Q: The target is a DUF4224 domain-containing protein from Pseudomonadota: MFLTEEEVAELTGYKRARDQVRWLERERFGFVIDGNGRPKVLREVVLARLGSVSSKRKEPQLRLA

The starting antibody Fv is: VH: QVQLVQSGAEVKKPGASVKVSCKASGYTFTDHYMHWVRQAPGQGLEWIGYINIEYGTTYYNQKFKNRVTMTRDTSTSTAYMELSRLRSEDTAVYYCARAEVDDETLAEYFDIWGQGTTLTVSS VL: DIQMTQSPSSLSASVGDRVTITCKASQSLSTDGNNYLNWYQQKPGKAPKLLIYAASSLQSGVPSRFSGSGSGTDFTLTISPVQAEDFATYYCQQENSYPYTFGAGTKLELK

Computed backbone of the complex, before any changes:
Amino acid sequence: MFLTEEEVAELTGYKRARDQVRWLERERFGFVIDGNGRPKVLREVVLARLGSVSSKRKEPQLRLA
Amino acid sequence: QVQLVQSGAEVKKPGASVKVSCKASGYTFTDHYMHWVRQAPGQGLEWIGYINIEYGTTYYNQKFKNRVTMTRDTSTSTAYMELSRLRSEDTAVYYCARAEVDDETLAEYFDIWGQGTTLTVSS
Amino acid sequence: DIQMTQSPSSLSASVGDRVTITCKASQSLSTDGNNYLNWYQQKPGKAPKLLIYAASSLQSGVPSRFSGSGSGTDFTLTISPVQAEDFATYYCQQENSYPYTFGAGTKLELK
Repeated sequence: MFLTEEEVAELTGYKRARDQVRWLERERFGFVIDGNGRPKVLREVVLARLGSVSSKRKEPQLRLA
Repeated sequence: QVQLVQSGAEVKKPGASVKVSCKASGYTFTDHYMHWVRQAPGQGLEWIGYINIEYGTTYYNQKFKNRVTMTRDTSTSTAYMELSRLRSEDTAVYYCARAEVDDETLAEYFDIWGQGTTLTVSS
Repeated sequence: DIQMTQSPSSLSASVGDRVTITCKASQSLSTDGNNYLNWYQQKPGKAPKLLIYAASSLQSGVPSRFSGSGSGTDFTLTISPVQAEDFATYYCQQENSYPYTFGAGTKLELK
């Protein structure tokens, strides 16, 4: 689900939607902007970004006999 | 010598598309957002939207609802705005404008503008 | 959308006059103590030129005879004394919220 407006403000440290958007872009979070100009951020995106070790591309593992 | 140089005047029929270019020089192109603003003859200024040059992300005024596309080519320091399904009401001068952001207030303002590209849409 | 109302739509002045142009927003442009209102000058056939940002901050290279003031919804641009090169159209612009919007303009003409 999307973060609440309060959660977006907490995440970004900004109250104004334009500043929140710029922060999200700079920090490379995924988001969309709604019809009222406010950023909509999925909770899953935040958790993956902040709580995950980067999911690296799987390196080929050669099983040598 | 910061400069934005736009492509030349265009004459189009209703229903056509136009793509305007804006070539930047004299600064690091990816460090600034680019905005597009238009001005119909004898009228005021109207904001169309922006593109984040570094990441290619965009936001458009809902008024232009699926008719506008902004892109950029960082290898040529050129921003583009395409407007489709043209109407006579799209007759205007189209400007690209570089955005600056004040570090203290976070105010955003357009400190450098292109010379404008005149679009005439007529049957 | 935030509506921006400028007044007057036009005025005449002589070189040396003091001129005041007003801009009223339909919603407050204030967030965290800052006012997100810019002023631009435009001469015929030319692109707009930034004069003032954040309501009262003078852009580099702009003469100090230009000044901006106001907060919330009510803003003014003052030119004192008016010079020959100041005859132009002036636009206020809000950048507090999307979409960014401009006033309809105020044309300053030589009396």

A: All structures and binding effects discussed here are computed predictions rather than measurements.

Q: Numbering each chain sequentially, what does light p.Tyr36Trp do?

A: It is inferior by the score to the start, which remains the template. Light Tyr36, in CDR-L1, rests against target Arg16. Tryptophan may be too bulky there, but the variant cannot be placed reliably on the target, so that is only an inference.

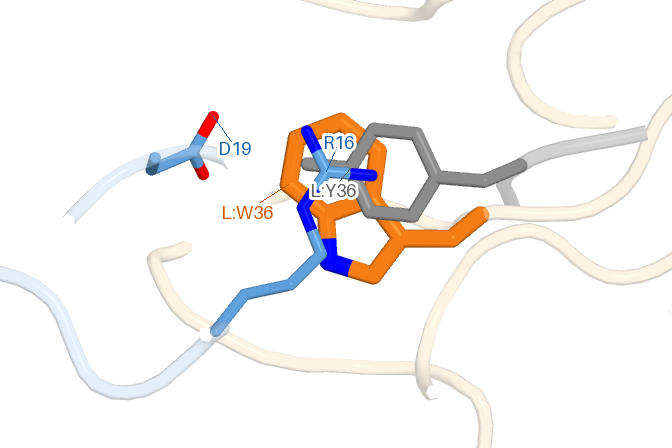
Light p.Tyr36Trp near target Arg16 and Asp19, with the old side chain gray, the new one orange and target residues blue. Throughout, dashed lines are the polar contacts of just the one model drawn; a bond that most other predictions lack is treated as absent in the text.

Q: What about light p.Asn96Tyr + light p.Tyr98Leu?

A: The variant is about level with the template and is not kept. In CDR-L3, Tyr96 lies against target Arg16, which asparagine only grazes, while Leu98 preserves the packing with target Arg18. However, Arg18 loses its backbone hydrogen bond with heavy Leu106 and its salt bridge with light Glu95, so gains and losses may cancel.

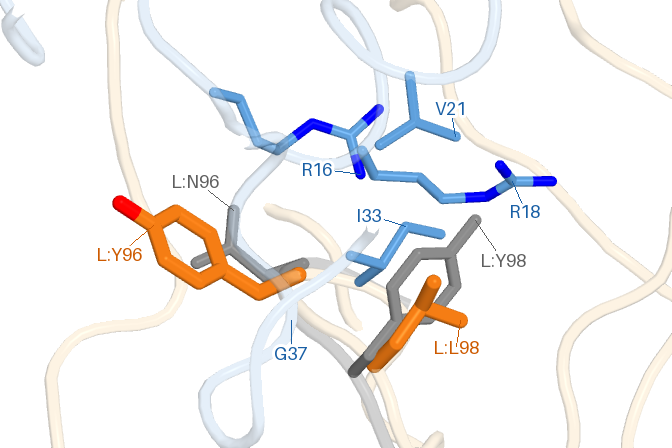
Light p.Asn96Tyr + light p.Tyr98Leu with target Arg16, Arg18 and Gly37.

Q: And heavy p.Tyr33Phe + heavy p.Val101Leu?

A: By the score, this pair is inferior. In the template, Tyr33 of CDR-H1 contacts target Arg22 and hydrogen-bonds to target Glu25, while Val101 of CDR-H3 skims target Arg18 and Arg22. Phenylalanine removes the hydroxyl and leucine adds bulk, but no dependable pose emerges, and neither edit can be blamed alone.

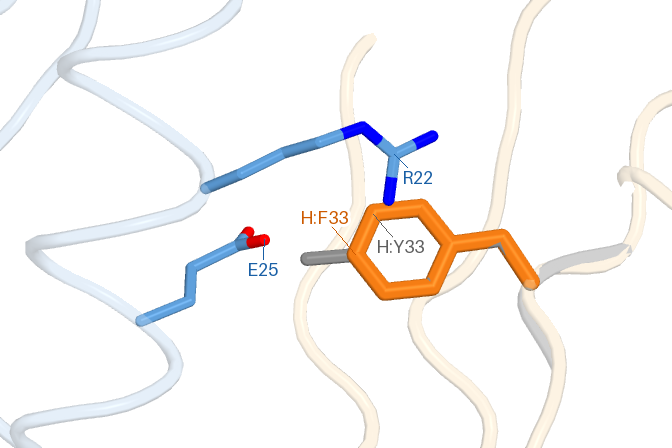
Heavy p.Tyr33Phe, overlaid on the template's pose, with target Arg22 and Glu25.

Q: How does light p.Ser97Asp fare?

A: It is superior by the score and becomes the template. Serine at this CDR-L3 position has no lasting contact, whereas aspartate forms a salt bridge with target Arg38. Heavy Tyr59 also gains hydrogen bonds to the backbone of target Gly35 and Gly37, suggesting that this whole stretch sits better against the antibody.

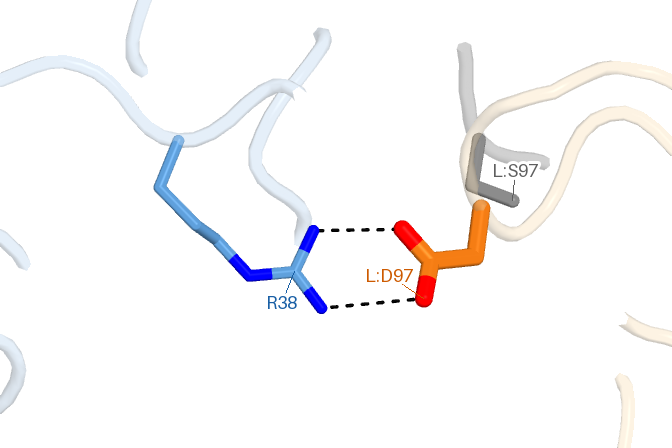
Light p.Ser97Asp beside target Arg38.

Q: What happens with light p.Asn96Tyr + light p.Tyr98Ser?

A: The score hardly moves, and the template stands. Tyr96 again leans on target Arg16, though light Thr31 stops doing so. The small Ser98 gives up packing with target Arg18 and Gly37 and just brushes target Asn36, while heavy Tyr59 loses its bond to Gly37. The added ring may offset the removed one.

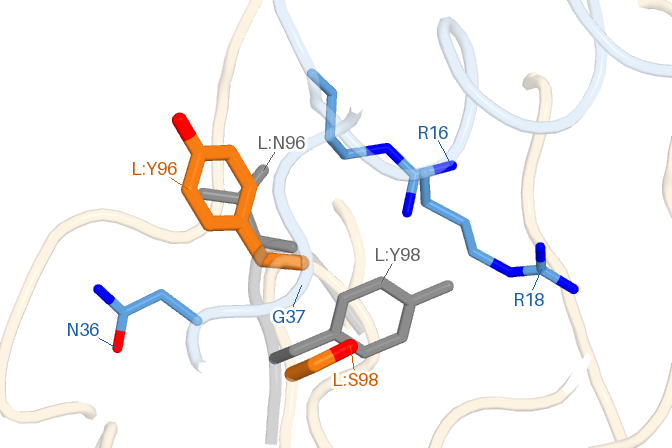
Light p.Asn96Tyr + light p.Tyr98Ser with target Arg16, Arg18, Asn36 and Gly37.

Q: And light p.Asn96His alone?

A: That variant is inferior by the score. His96 gains packing and a backbone hydrogen bond with target Arg16, which asparagine scarcely reaches. But light Asp97 loses target Arg38, and heavy Tyr59 loses its bonds to target Gly35 and Gly37. Together, those losses plausibly outweigh the local gain.

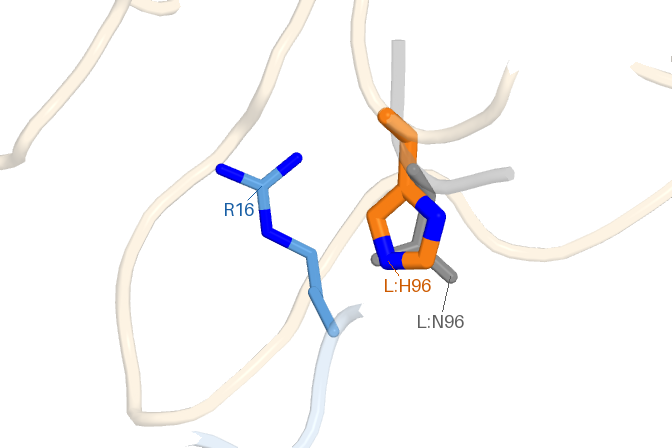
Light p.Asn96His beside target Arg16.

Q: What comes of heavy p.Tyr55Phe + heavy p.Tyr59His?

A: Superior by the score, this variant becomes the template. In CDR-H2, Phe55 still packs against target Glu25 without a hydroxyl. His59 drops tyrosine's hydrogen bonds to the target backbone but adds target Asn36 to its packing with Ile33 and Gly37, and heavy framework Gln62 gains a hydrogen bond to Asn36. The smaller ring may fit this turn better, though the two edits' effects cannot be separated.

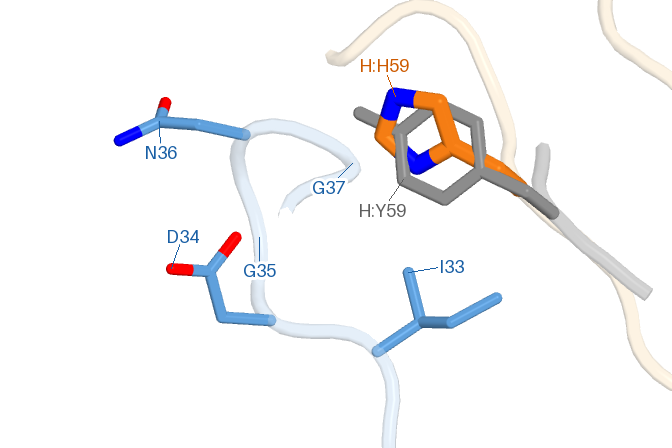
Heavy p.Tyr59His along target Ile33 through Gly37.

Q: How about light p.Asp32Gly?

A: It comes out inferior by the score. Asp32 in CDR-L1 packs against target Lys15 and hydrogen-bonds to its backbone, although it lies near the like-charged target Asp19. Glycine removes that repulsion but holds no stable contact. The lost grip, or a floppier loop, may explain the cost.

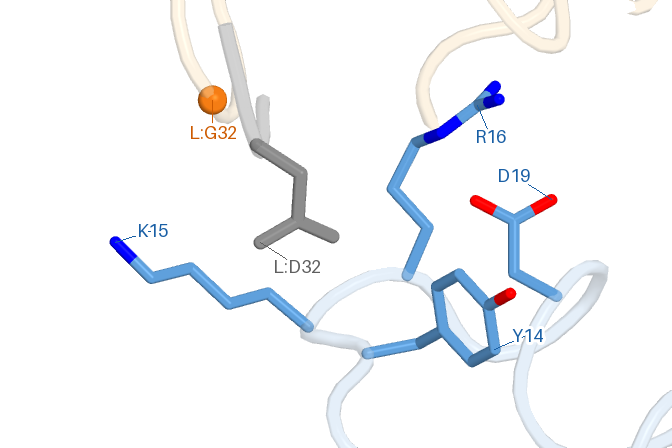
Light p.Asp32Gly with target Tyr14, Lys15, Arg16 and Asp19.

Q: What does heavy p.Thr58Arg do?

A: This edit is superior by the score and is carried forward. Its own contacts do not explain why, as both side chains at this CDR-H2 position merely graze target Ile33. The benefit may be indirect: heavy Phe55 now meets target Arg28, and light Asp32 is no longer close to target Asp19.

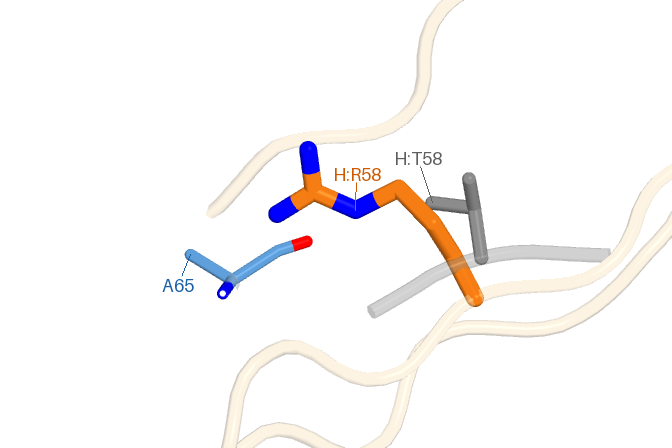
Heavy p.Thr58Arg with target Ala65.

Q: And heavy p.Phe55His + heavy p.Thr57His?

A: The result is roughly a tie, so neither is kept. His55 retains target Glu25 but not Arg28. His57 preserves threonine's hydrogen bond to Glu25 and its packing with target Phe31 and Ile33, adding packing with Glu25 while losing a bond to target Arg63. Heavy His59 also leaves Ile33, so contacts seem redistributed rather than improved.

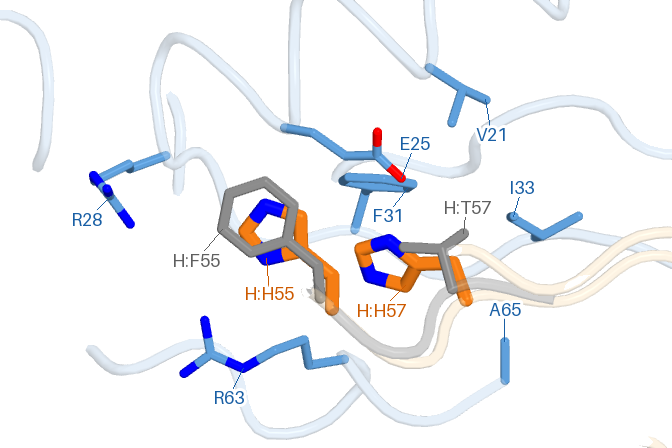
Heavy p.Phe55His + heavy p.Thr57His with target Glu25, Arg28, Phe31, Ile33 and Arg63.

Q: What about heavy p.Phe55Pro + light p.Asn96Ser?

A: The pair is far inferior by the score. Proline removes the ring lying against target Glu25 and Arg28 and could distort CDR-H2. Light Asn96 has only a glancing contact with target Arg16, making proline the likelier cause, but the edits come together and the variant's pose is too uncertain to tell.

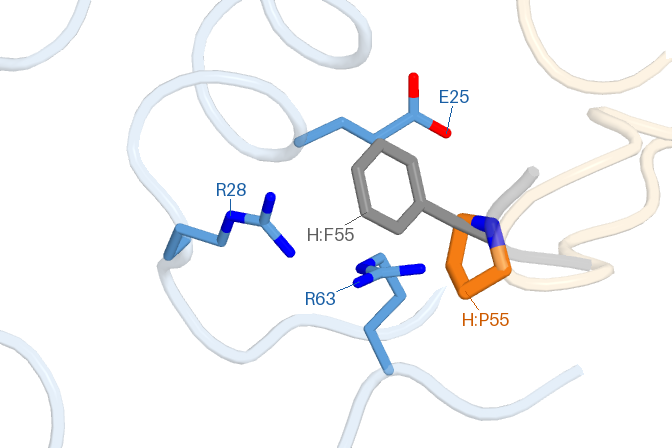
Heavy p.Phe55Pro, overlaid on the template's pose, with target Glu25, Arg28 and Arg63.

Q: How does heavy p.Gly56Met compare?

A: It scores much like the template, which stays. Neither glycine nor methionine at this CDR-H2 position engages the target consistently, so the added hydrophobic side chain appears to have no partner. Heavy Phe55 loses target Arg28, while light Asp32 regains its bond to the backbone of target Lys15 and its proximity to target Asp19.

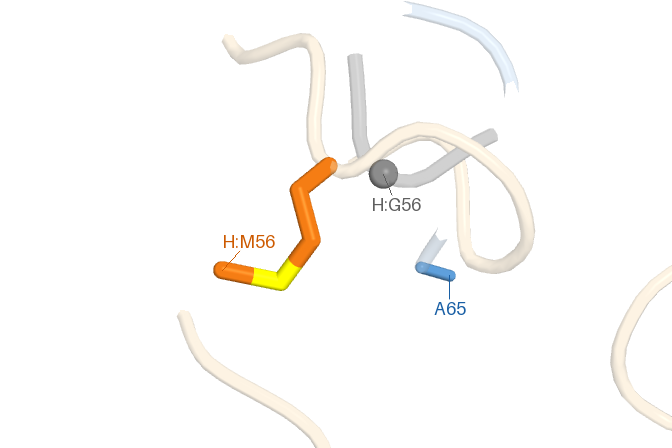
Heavy p.Gly56Met with target Ala65.

Q: And light p.Tyr98Leu by itself?

A: There is no clear difference, and tyrosine is retained. Leucine keeps the packing with target Arg18 and Gly37 but not Ala17. Heavy Tyr33 and Tyr50 take up packing with Arg18 as heavy Glu108 gives it up. Light Asp97 loses its bridge to target Arg38, a loss these new contacts may compensate for.

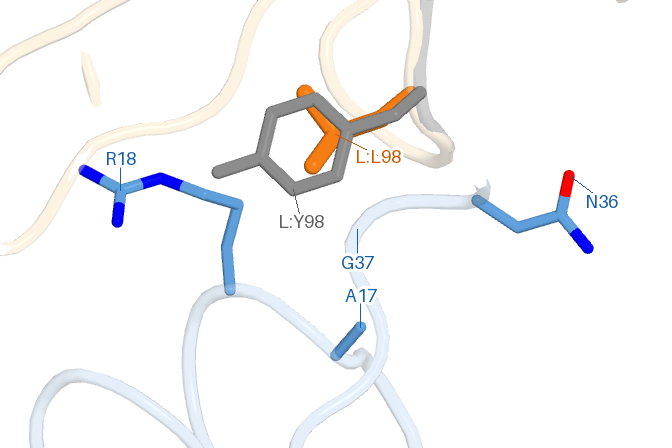
Light p.Tyr98Leu with target Ala17, Arg18, Asn36 and Gly37.

Q: What happens with heavy p.Leu106Lys?

A: It is on a par with the template and is not adopted. Leu106 in CDR-H3 sits against target Tyr14 and Asp19 and makes backbone hydrogen bonds to target Arg16 and Arg18. Lysine keeps only the bond to Arg16, which suggests that leucine's side-chain packing is dispensable.

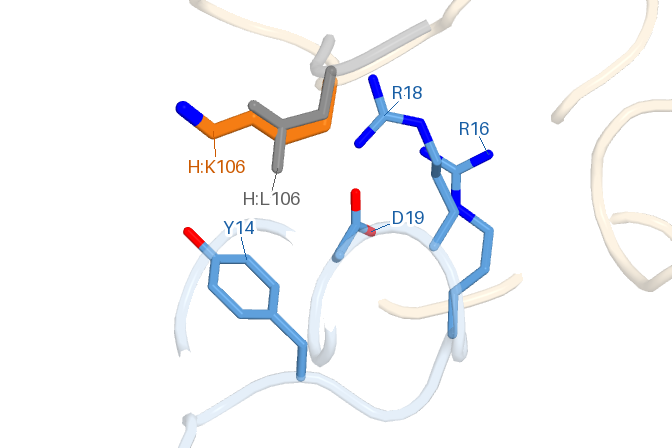
Heavy p.Leu106Lys with target Tyr14, Arg16, Arg18 and Asp19.

Q: How about heavy p.Phe55Val + light p.Asp97Tyr?

A: By the score, it is inferior by a wide margin. The short, branched valine loses phenylalanine's packing with target Glu25 and Arg28, and neutral tyrosine cannot replace the salt bridge to target Arg38. Neither new residue finds a lasting contact, and their shares of the damage are unknown.

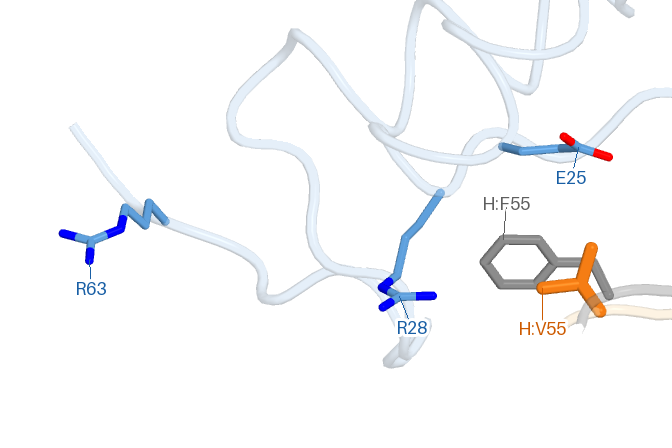
Heavy p.Phe55Val with target Glu25, Arg28 and Arg63.

Q: What does light p.Tyr36Glu give?

A: A variant inferior by the score. Glutamate still packs against target Arg16 and adds a salt bridge to it. Other polar contacts appear too, while heavy Leu106 loses target Asp19, so the contacts do not readily explain the result. As tryptophan also fares poorly, tyrosine's particular size and shape may matter here.

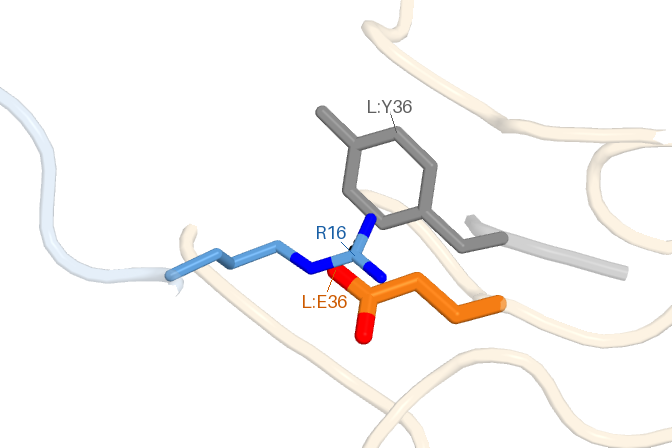
Light p.Tyr36Glu beside target Arg16.

Q: And heavy p.Tyr33Pro?

A: The score is essentially unchanged, as is the choice of template. Proline forfeits the hydrogen bond to target Glu25 and only skims target Arg18. Among other shifts, heavy Tyr50 meets Arg18 and heavy Glu108 bridges to target Arg22, perhaps compensating. The Tyr33 hydroxyl therefore does not look essential.

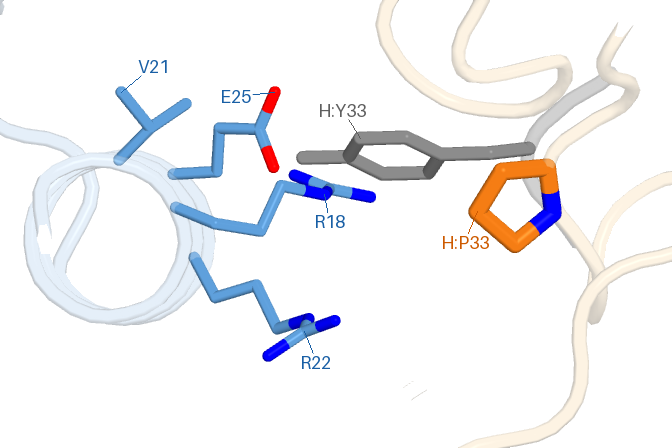
Heavy p.Tyr33Pro with target Arg18, Val21, Arg22 and Glu25.

Q: What comes of heavy p.Tyr109Leu + light p.Glu95Asp?

A: The combination is superior by the score and becomes the template. Neither residue at heavy position 109, in CDR-H3, holds a target contact. The shorter light Asp95 keeps the salt bridge and backbone hydrogen bond with target Arg16 but releases target Arg18. Heavy Tyr33 now packs against target Arg18 and Glu25, and heavy Asp103 bridges to target Arg22, though heavy Phe55 loses target Arg28. This rearrangement may supply the gain, which cannot be assigned to either edit.

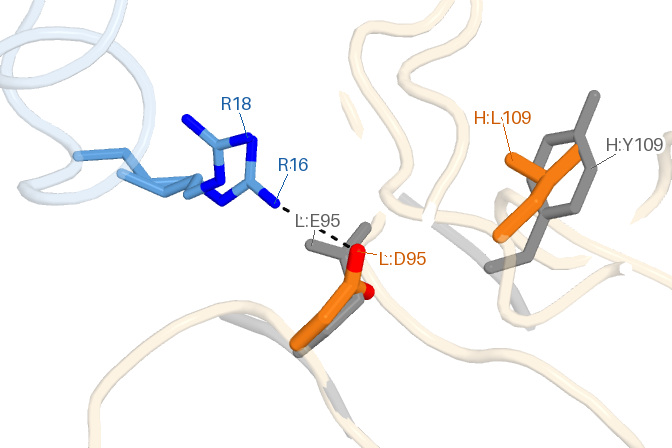
Heavy p.Tyr109Leu + light p.Glu95Asp with target Arg16 and Arg18.

Q: Which design ranks highest overall?

A: That template, far superior to the start by the score: VH: QVQLVQSGAEVKKPGASVKVSCKASGYTFTDHYMHWVRQAPGQGLEWIGYINIEFGTRHYNQKFKNRVTMTRDTSTSTAYMELSRLRSEDTAVYYCARAEVDDETLAELFDIWGQGTTLTVSS VL: DIQMTQSPSSLSASVGDRVTITCKASQSLSTDGNNYLNWYQQKPGKAPKLLIYAASSLQSGVPSRFSGSGSGTDFTLTISPVQAEDFATYYCQQDNDYPYTFGAGTKLELK

It carries heavy p.Tyr55Phe + p.Thr58Arg + p.Tyr59His + p.Tyr109Leu and light p.Glu95Asp + p.Ser97Asp, and its interface is predicted with confidence.

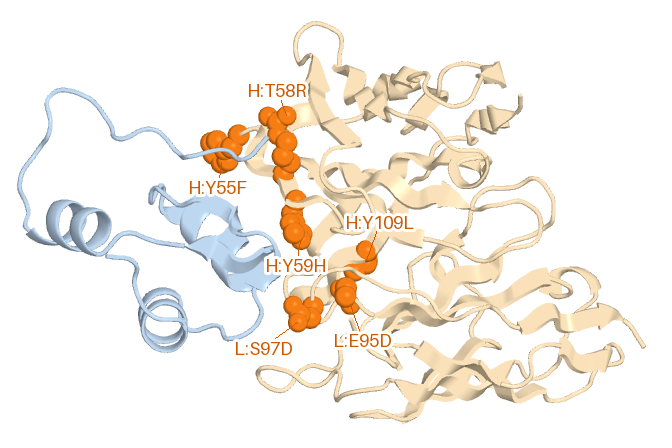
The final complex, with the target pale blue, the binder pale orange and side chains differing from the start as orange spheres.

Q: What does this target want from a binder?

A: The predictions favor well-placed acids facing its arginines: light Asp95 at target Arg16, light Asp97 at Arg38, heavy Glu108 at Arg18 and heavy Asp103 at Arg22. They also favor light Tyr36 against Arg16 and light Asp32 bonding to the backbone of target Lys15.

On the heavy chain, they favor a ring at position 55 against target Glu25, with hydrogen-bond donors around that glutamate, here Tyr33, Asn52 and Thr57. Heavy His59 and Gln62 cover the target stretch from Ile33 to Gly37, and arginine is preferred to threonine at heavy position 58.

Heavy positions 33, 56 and 106 and light position 98 tolerate some change without benefit. For predicted binding, avoid tryptophan or glutamate at light 36, glycine at light 32 and histidine at light 96. Proline or valine at heavy 55, tyrosine at light 97 and heavy Phe33 with Leu101 are also suspect, on evidence from paired edits only.